The target is the alpha-amylase SusG-like C-terminal domain-containing protein of Alkalibacterium sp. 20, or one domain of it: MRKEHDILVKGSFKLTLPDDPQIFAYERELDNEKWTVIANLSDTEQARSIHNTAVQALISNYDKKEYDLADLKLKPYEAFVFRNE

The starting binder is an antibody Fv: VH: QVQLVQSGAEVKKPGASVKVSCKASGYTFSISLASWVRQAPGQGIEWMGWILVGFDFANYAQKVQGRVTMTTDRSTSTAYMDLRSLRSDDTAVYYCARIQLLSPNKPGRKPLYEVWGQGTTVTVSS VL: DVVMTQSPLSLPVTLGQPASISCRSSQSLLASDGNNVLNWFQQRPGQSPRRLIYKASDRASGVPDRFSGSGSGTDFTLKISRVEAEDVGFYYCMQSLQLTRTFGGGTKVEIK

Computed backbone of the complex, before any changes:
């Protein structure tokens, strides 16, 4: 909780899908940790294939615990955070 | 919970610009989608665009493309709508609305939690 | 842009009676996920708009169950099963299938 709050507020950030009009994605770095935030900004379900891996969500506004980045399906306004390896 | 407070009424002459602010109460940083609409007197609602608060990432309605710029101030959790080259038919009440996605203080909020500002009256007259 | 057409423009109703508002879109609002991306908003006199319905039939949080939405494709309906005094105001449909959202022209609900 508090560590998640710090990296969302502090830390540097970098956009990772800058040309996608519907999926907003960026990395933040704090204390040698990198976290990725992914959000569906649309009112429709969106599907993407980003990496061939599954990740554990640290935060999800749909309360999901795991996301498959190879077959990522996001409901409207779904957003989550995971720690980069 | 979250409240949106918009800036006060504006009276402008044709050709001028107006910048309306929309500040969220509470924590100073959040990931939220801010939409702007307007409503001319006695008329329906017109969507103007949206911006992702904290990351000047915006989409505008084609009818106002080129005259509108939406921005944010991350430190104050404020969204702005700047409308240029004002005409008399830009006279309207301007509303902001936000869907909160993630917040450092309130992670994991329900999808489509939507809050509206009180509206800002902009009058354009010569 | 998707054109949204509402009817009627004005709807006088008797308290406790049902009300029905129609919305038609110029294009299908059926998304590839099988959902119709159609919203209904309420604007009470002097107030900001408030979302009532999303995905054509799902009620937003805090919306009474007397409000229901239905329809598919291009034809949609908002129903109020028993109109209360607080339901007076304007009702708007809005499509959000496309990035550019568009609203219907509105329906004024008033007590006769």
């Amino acid at each position: 909780m508090r560590k998640e709050h710090d990296i969302l507020v502090k830390g540097s950030f970098k956009l990772t899908l800058p040309d996608d009009p519907q999926i907003f994605a960026y990395e933040r770095e704090l204390d040698n940790e990198k976290w990725t935030v992914i959000a569906n900004l649309s009112d429709t379900e969106q599907a993407r294939s980003i990496h061939n891996t599954a990740v554990q969500a640290l935060i999800s506004n749909y309360d999901k615990k795991e996301y498959d980045l190879a077959d990522l399906k996001l409901k409207p306004y779904e957003a989550f955070v995971f720690r980069n390896e | 919970q979250v409240q949106l407070v918009q800036s006060g009424a504006e009276v402008k002459k044709p050709g001028a610009s107006v910048k309306v602010s929309c500040k969220a109460s509470g924590y100073t940083f959040s990931i939220s989608l801010a939409s702007w609409v307007r409503q001319a007197p006695g008329q329906g609602i017109e969507w103007m665009g949206w911006i992702l608060v904290g990351f000047d990432f915006a989409n505008y309605a084609q009818k106002v493309q080129g005259r509108v710029t939406m921005t944010t101030d991350r430190s104050t959790s404020t969204a702005y709508m700047d409308l240029r080259s004002l005409r008399s038919d830009d006279t309207a009440v301007y509303y902001c609305a936000r869907i909160q996605l993630l917040s450092p203080n309130k992670p994991g909020r329900k999808p489509l939690y939507e809050v509206w500002g009180q509206g800002t009256t902009v009058t354009v007259s010569s | 842009d998707v054109v949204m057409t509402q009817s009627p423009l004005s709807l006088p109703v008797t308290l406790g009676q049902p009300a029905s508002i129609s919305c038609r879109s110029s294009q299908s609002l059926l998304a590839s996920d099988g959902n119709n991306v159609l919203n209904w908003f309420q604007q009470r006199p002097g107030q900001s708009p408030r979302r009532l319905i999303y995905k054509a039939s799902d009620r937003a949080s805090g919306v009474p169950d007397r409000f229901s939405g239905s329809g598919s494709g291009t034809d949609f309906t908002l129903k109020i099963s028993r109109v209360e005094a607080e339901d007076v105001g304007f009702y708007y449909c809005m499509q959000s299938l496309q990035l550019t959202r568009t609203f219907g022209g509105g329906t004024k609900v008033e007590i006769k």

The site spans target strands bearing Phe13, Phe24, Tyr26 and Ala79, a helix bearing His5, Leu8 and Val9, and loops around Pro21, Leu41, Asn61 and Tyr77. Numbering is sequential along each chain, and residues named as contacts belong to the target. All structures and binding effects here are computed, not measured. Each variant edits the best design so far, the incumbent, and replaces it only if superior.

## Variant 1

The edits are heavy-chain p.Tyr27Phe and p.Pro111Gly and light-chain p.Val37Thr. The tyrosine has no stable contact, the CDR-H3 proline rests on Tyr62, and the valine meets Asp43. The result is a predicted loss. The pose shifts, the phenylalanine and glycine lack lasting contacts, and the threonine only grazes Gln22. Glycine may loosen a loop that proline braces.

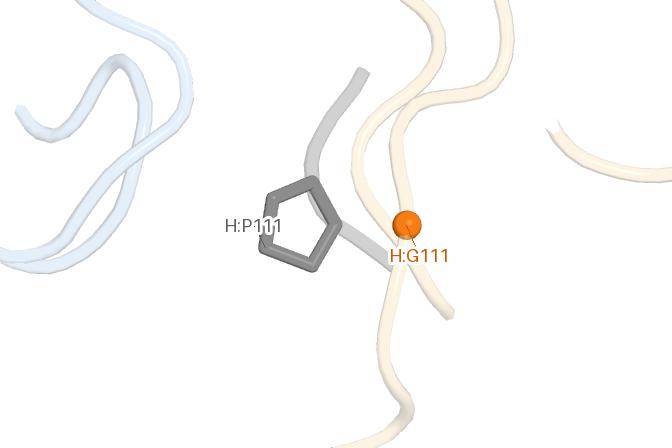
Heavy-chain p.Pro111Gly is overlaid in the new pose, old residue gray and new orange, with no target residue (otherwise blue) close enough to draw. Each close-up shows one of several predicted models, with close polar atoms joined by dashes; the text counts only contacts that most of the models share.

## Variant 2

Heavy-chain p.Pro104Ser replaces a contact with His5, while light-chain p.Asp33Glu and p.Leu99Phe alter contacts with Glu45 and Pro21, respectively. The variant ties with the incumbent. In a shifted pose, the glutamate hydrogen-bonds to Thr44 and the Glu45 backbone, and the phenylalanine covers Pro21, Gln22 and Leu41. The serine releases His5, perhaps offsetting these additions.

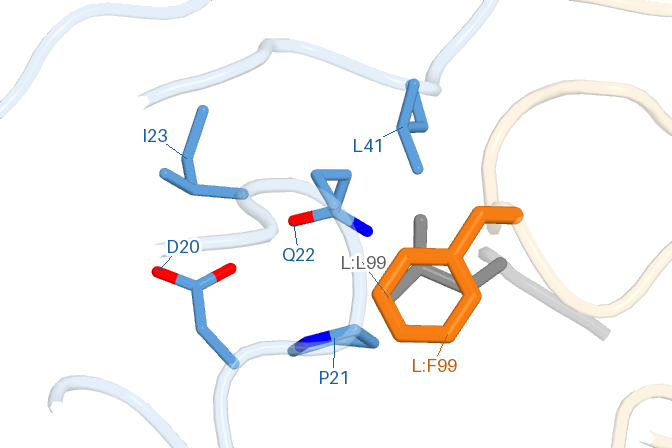
Light-chain p.Leu99Phe is shown with target Pro21, Gln22 and Leu41.

## Variant 3

Heavy-chain p.Trp50Leu shrinks a CDR-H2 residue lying on Leu41, and p.Arg109Ser shortens a CDR-H3 residue brushing Asn61. Predicted binding is essentially unchanged. The pose moves and the serine leaves Asn61, but the leucine still reaches Leu41, suggesting that this contact does not require a large ring.

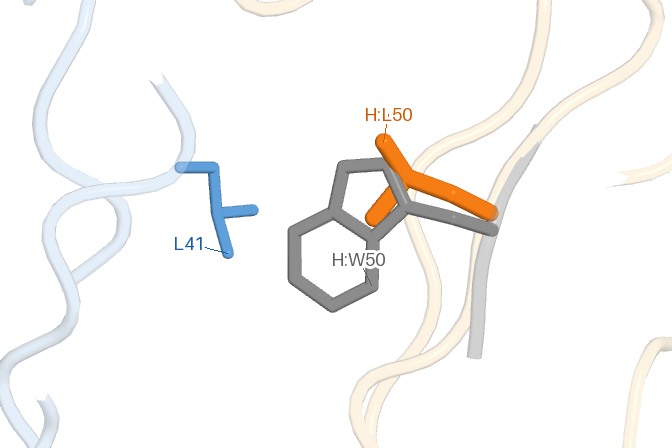
Heavy-chain p.Trp50Leu appears beside target Leu41.

## Variant 4

Heavy-chain p.Arg109Ser returns with p.Phe57Lys, which replaces a CDR-H2 ring set against Pro21, Phe24 and Leu41. The pair is superior by the score and is carried forward. The lysine keeps all three contacts and hydrogen-bonds to the Asp20 backbone, while the serine skims Asn61. Lysine plausibly suits this patch because its hydrocarbon stem packs while its amine reaches a carbonyl, although neither edit is tested alone.

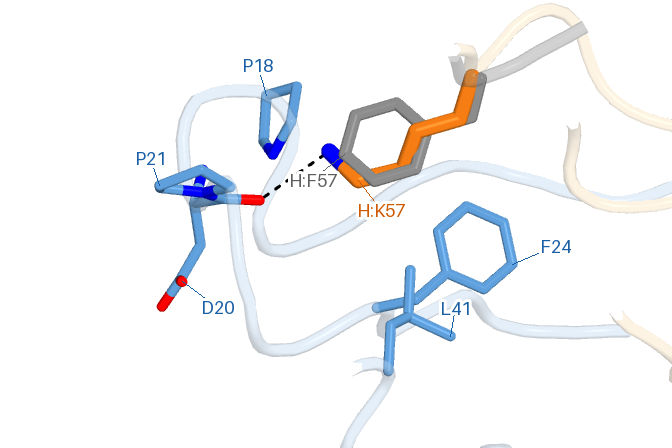
Heavy-chain p.Phe57Lys is shown with target Asp20, Pro21, Phe24 and Leu41.

## Variant 5

Heavy-chain p.Phe55Leu and p.Ser109Leu accompany light-chain p.Ser96Arg. The CDR-H2 phenylalanine sits against Phe13, Phe24 and Tyr26, the heavy-chain serine skims Asn61, and the light-chain serine hydrogen-bonds to Asp43. A large predicted loss follows. Both leucines keep their predecessors' partners, and the arginine forms a salt bridge with Asp43 and a hydrogen bond to Tyr77, so these contacts do not explain it. Heavy-chain Lys57 does lose Pro21 and Leu41, possibly reflecting a poorer overall fit.

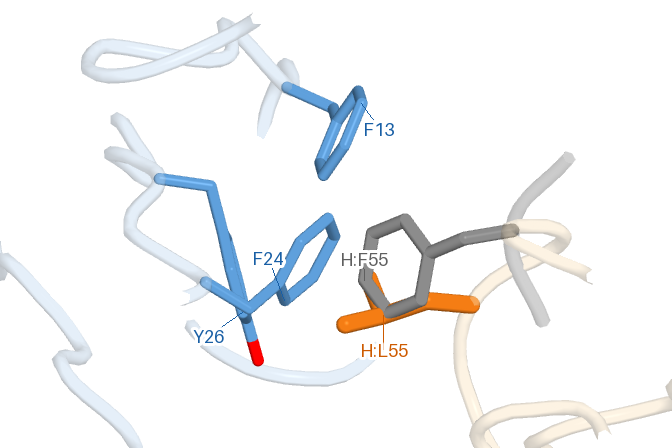
Heavy-chain p.Phe55Leu faces target Phe13, Phe24 and Tyr26.

## Variant 6

Heavy-chain p.Ile99Lys, p.Pro104Phe and p.Gly108Ser all fall in CDR-H3. The isoleucine contacts Tyr77, the proline meets His5, and the glycine lightly touches the Asn61 loop. This predicted gain becomes the incumbent. The lysine retains Tyr77, the serine remains peripheral, and the phenylalanine settles on Leu8 and Val81, while heavy-chain Phe29 picks up Val9. Covering nonpolar surface between helix and strand is a likely contribution, but the credit belongs to the set.

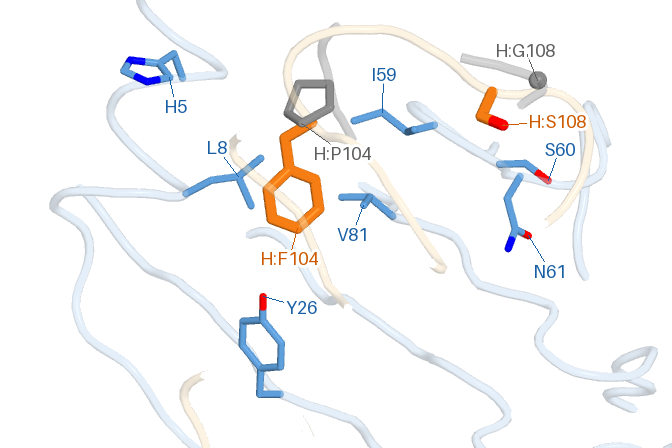
Heavy-chain p.Pro104Phe and p.Gly108Ser appear with target His5, Leu8, Asn61 and Val81.

## Variant 7

Heavy-chain p.Tyr27Leu changes a residue grazing His5, and p.Leu52Lys changes a CDR-H2 residue resting on Phe24 and Leu41. The variant is far inferior by the score. The new leucine has no lasting contact. The new lysine keeps both partners, but heavy-chain Lys57 loses Asp20, Phe24 and Leu41. A second positive charge on this nonpolar patch may displace the first.

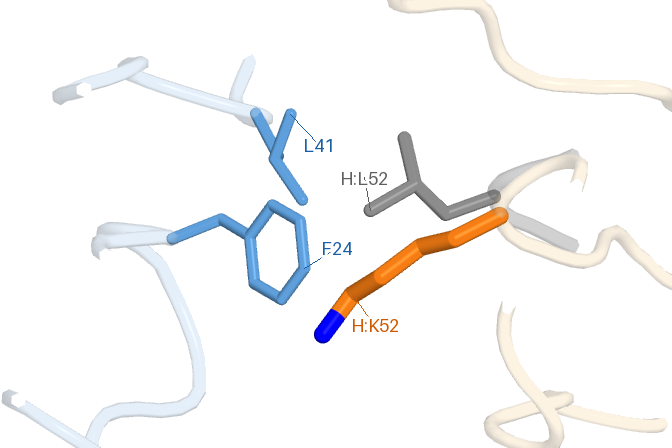
Heavy-chain p.Leu52Lys is shown against target Phe24 and Leu41.

## Variant 8

Heavy-chain p.Leu52Asn alters the same contact with Phe24 and Leu41, while p.Phe104Leu removes the ring on Leu8 and Val81. Together they give a predicted loss. The asparagine retains both partners, and the new leucine trades Val81 for His5. Burying a polar amide or shortening the reach toward the strand could each be costly.

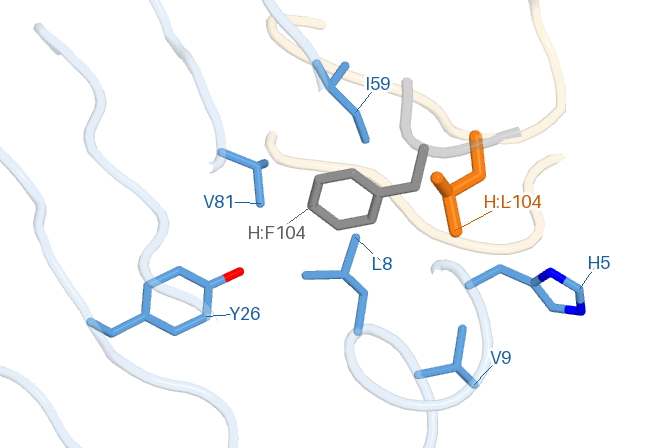
Heavy-chain p.Phe104Leu appears with target His5, Leu8 and Val81.

## Variant 9

Heavy-chain p.Ser30Gly edits a CDR-H1 residue without stable contacts, and light-chain p.Leu97Tyr edits a CDR-L3 residue just reaching Thr44. The variant is superior by the score, and both edits stay. Neither position changes partners, though heavy-chain Ile31 gains target Val37 and heavy-chain Phe29 leaves His5. The contacts offer no clear explanation; glycine may let CDR-H1 settle differently.

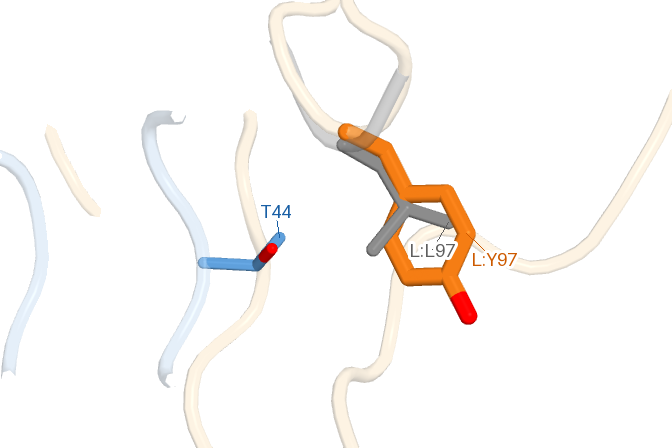
Light-chain p.Leu97Tyr is shown beside target Thr44.

## Variant 10

Heavy-chain p.Phe55Asp replaces the ring on Phe13, Phe24 and Tyr26, and p.Leu101Pro replaces a CDR-H3 residue that contacts Tyr77 and hydrogen-bonds through its backbone to Asn61. The predicted loss is large. The proline preserves both interactions, whereas the aspartate keeps only Phe24. A short carboxylate probably suits the aromatic cluster poorly, and proline may also strain its loop.

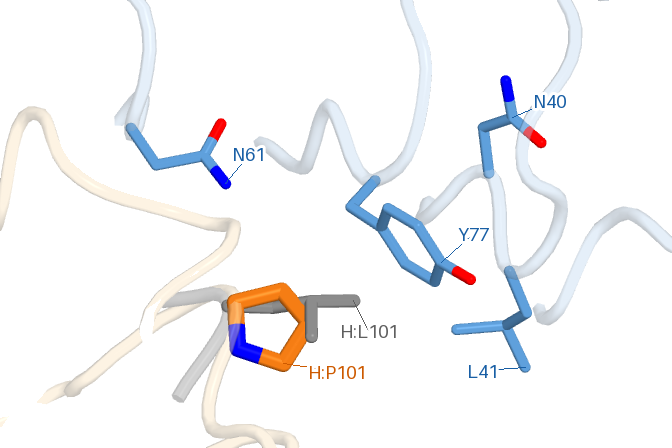
Heavy-chain p.Leu101Pro appears with target Asn61 and Tyr77.

## Variant 11

Heavy-chain p.Leu52Asp and p.Leu102Gln replace two leucines, the first on Phe24 and Leu41, the second reaching from CDR-H3 to Ile59, Ser60, Asn61, Ala79 and Phe80. This variant is far inferior by the score. Its pose is too uncertain to assign contacts. Stripping water from two polar groups at largely nonpolar sites is a plausible penalty.

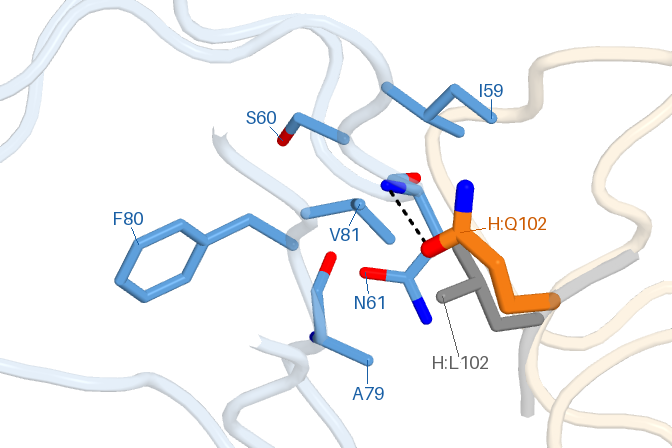
Heavy-chain p.Leu102Gln is drawn with target Ile59, Asn61, Ala79 and Phe80.

## Variant 12

Heavy-chain p.Leu101Ile changes the residue on Asn61 and Tyr77, and p.Leu112Phe enlarges a CDR-H3 residue currently without a steady partner. The score is about level with the incumbent's. The isoleucine preserves both interactions, as might be expected of an isomer, and the phenylalanine reaches Asn61 without evident benefit.

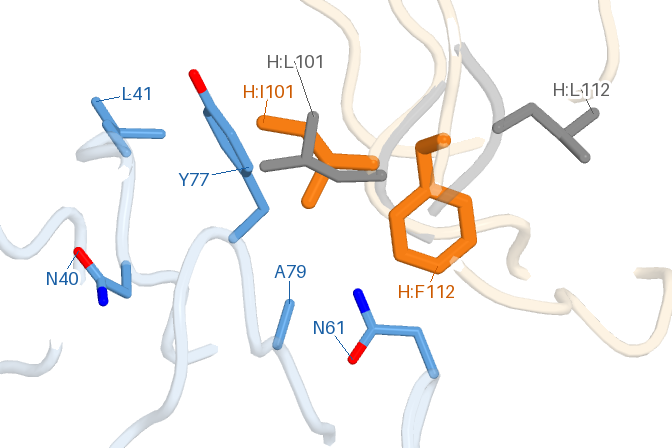
Heavy-chain p.Leu101Ile and p.Leu112Phe are shown with target Asn61 and Tyr77.

## Variant 13

Heavy-chain p.Leu101Ile recurs at Asn61 and Tyr77, now with p.Val53Phe at a CDR-H2 position lacking stable contacts. Neither gain nor loss is predicted. The isoleucine again keeps both interactions, and the added ring finds no partner, which probably explains the tolerance.

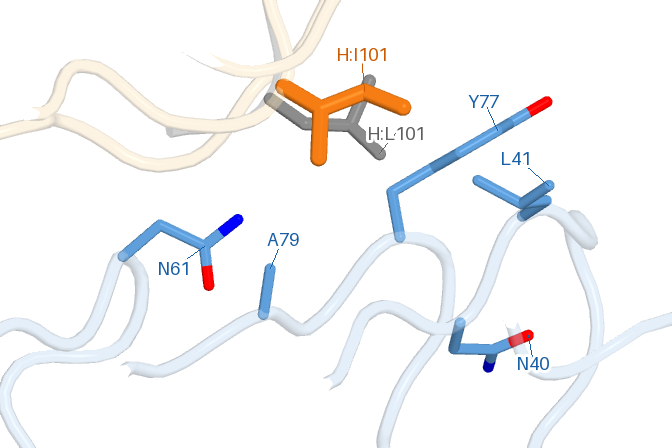
Heavy-chain p.Leu101Ile appears with target Leu41, Asn61 and Tyr77.

## Variant 14

Heavy-chain p.Phe29Pro and p.Val53Phe join light-chain p.Ser32Arg. Of the old residues, only the CDR-H1 phenylalanine engages the target, at Leu8 and Val9. The variant roughly matches the incumbent. The proline retains Val9, the new phenylalanine stays unengaged, and the arginine brushes Glu45. The lost Leu8 contact may be dispensable because heavy-chain Phe104 also covers it.

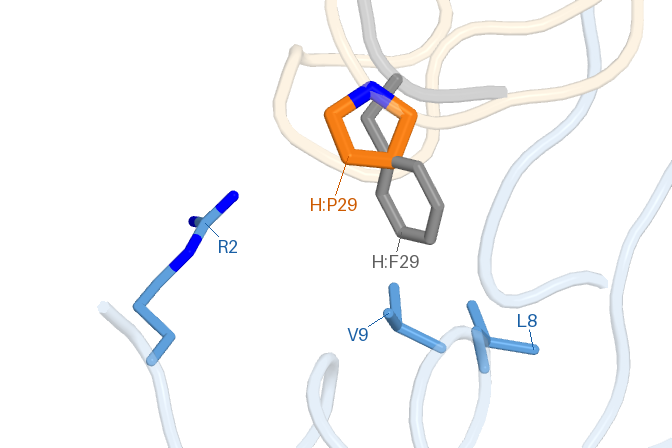
Heavy-chain p.Phe29Pro is shown with target Arg2, Leu8 and Val9.

## Variant 15

Heavy-chain p.Phe55Glu comes with light-chain p.Tyr97Ser and p.Leu99Met. The phenylalanine occupies the aromatic cluster, the tyrosine grazes Thr44, and the leucine contacts Pro21, Gln22 and Ser42. The combination is inferior by the score. The glutamate holds only Phe24, the serine still grazes Thr44, and the methionine exchanges Pro21 for Leu41. Lost aromatic packing is again a likely cause.

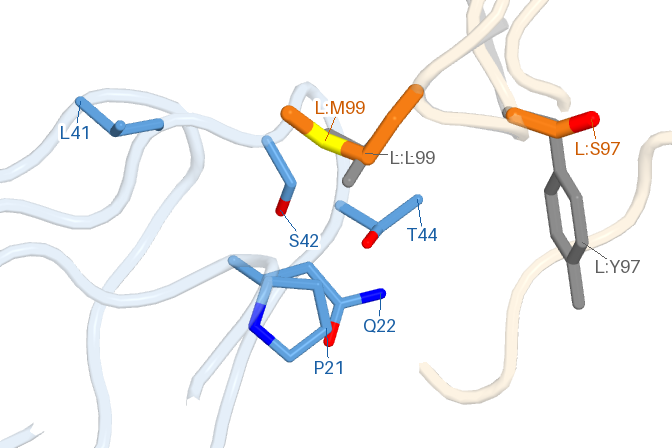
Light-chain p.Leu99Met and p.Tyr97Ser appear with target Pro21, Gln22, Leu41, Ser42 and Thr44.

## Variant 16

Heavy-chain p.Leu102Val shortens the residue lying among Ile59, Ser60, Asn61, Ala79 and Phe80, while light-chain p.Leu99Phe enlarges the one on Pro21, Gln22 and Ser42. The outcome is a large predicted loss. The valine retains only Asn61 and Ala79, and the phenylalanine scarcely reaches Pro21. Since variant 2 tolerates the same light-chain edit, the shorter valine is the likelier cause, though the backgrounds differ.

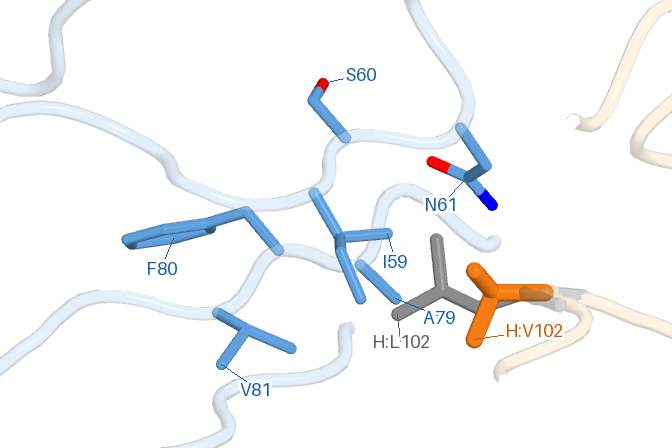
Heavy-chain p.Leu102Val is shown with target Ile59, Ser60, Asn61, Ala79 and Phe80.

## The final design and the target's preferences

Variant 9 is the overall best: VH: QVQLVQSGAEVKKPGASVKVSCKASGYTFGISLASWVRQAPGQGIEWMGWILVGFDKANYAQKVQGRVTMTTDRSTSTAYMDLRSLRSDDTAVYYCARKQLLSFNKPSSKPLYEVWGQGTTVTVSS VL: DVVMTQSPLSLPVTLGQPASISCRSSQSLLASDGNNVLNWFQQRPGQSPRRLIYKASDRASGVPDRFSGSGSGTDFTLKISRVEAEDVGFYYCMQSYQLTRTFGGGTKVEIK

It carries heavy-chain p.Ser30Gly, p.Phe57Lys, p.Ile99Lys, p.Pro104Phe, p.Gly108Ser and p.Arg109Ser, plus light-chain p.Leu97Tyr. Its predicted gain over the start is large, and its interface is modelled confidently.

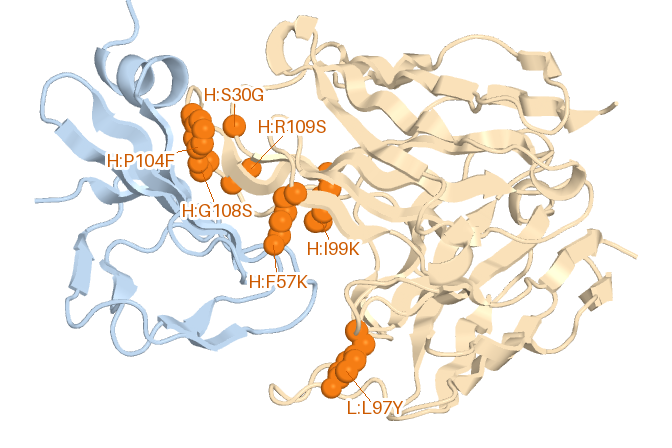
The final complex shows the target in pale blue and the binder in pale orange, with changed side chains as orange spheres.

The predictions favor a nonpolar heavy-chain core, although grouped edits make each assignment an inference. It comprises leucine at 52 on target Phe24 and Leu41, phenylalanine at 55 on the aromatic cluster, leucine at 102 against Ile59 and Ala79, and phenylalanine at 104 across Leu8 and Val81. Heavy-chain position 101 accepts leucine or isoleucine against Tyr77.

Around this core, the favored design makes hydrogen bonds from heavy-chain Lys57 to the target's Asp20 backbone, from the CDR-H3 backbone to Asn61, and from light-chain Ser96 and Arg101 to Asp43 and Tyr77. The predictions disfavor variants with polar or charged residues at heavy-chain 52, 55 or 102, or with smaller nonpolar side chains in place of heavy-chain Phe55, Leu102 or Phe104.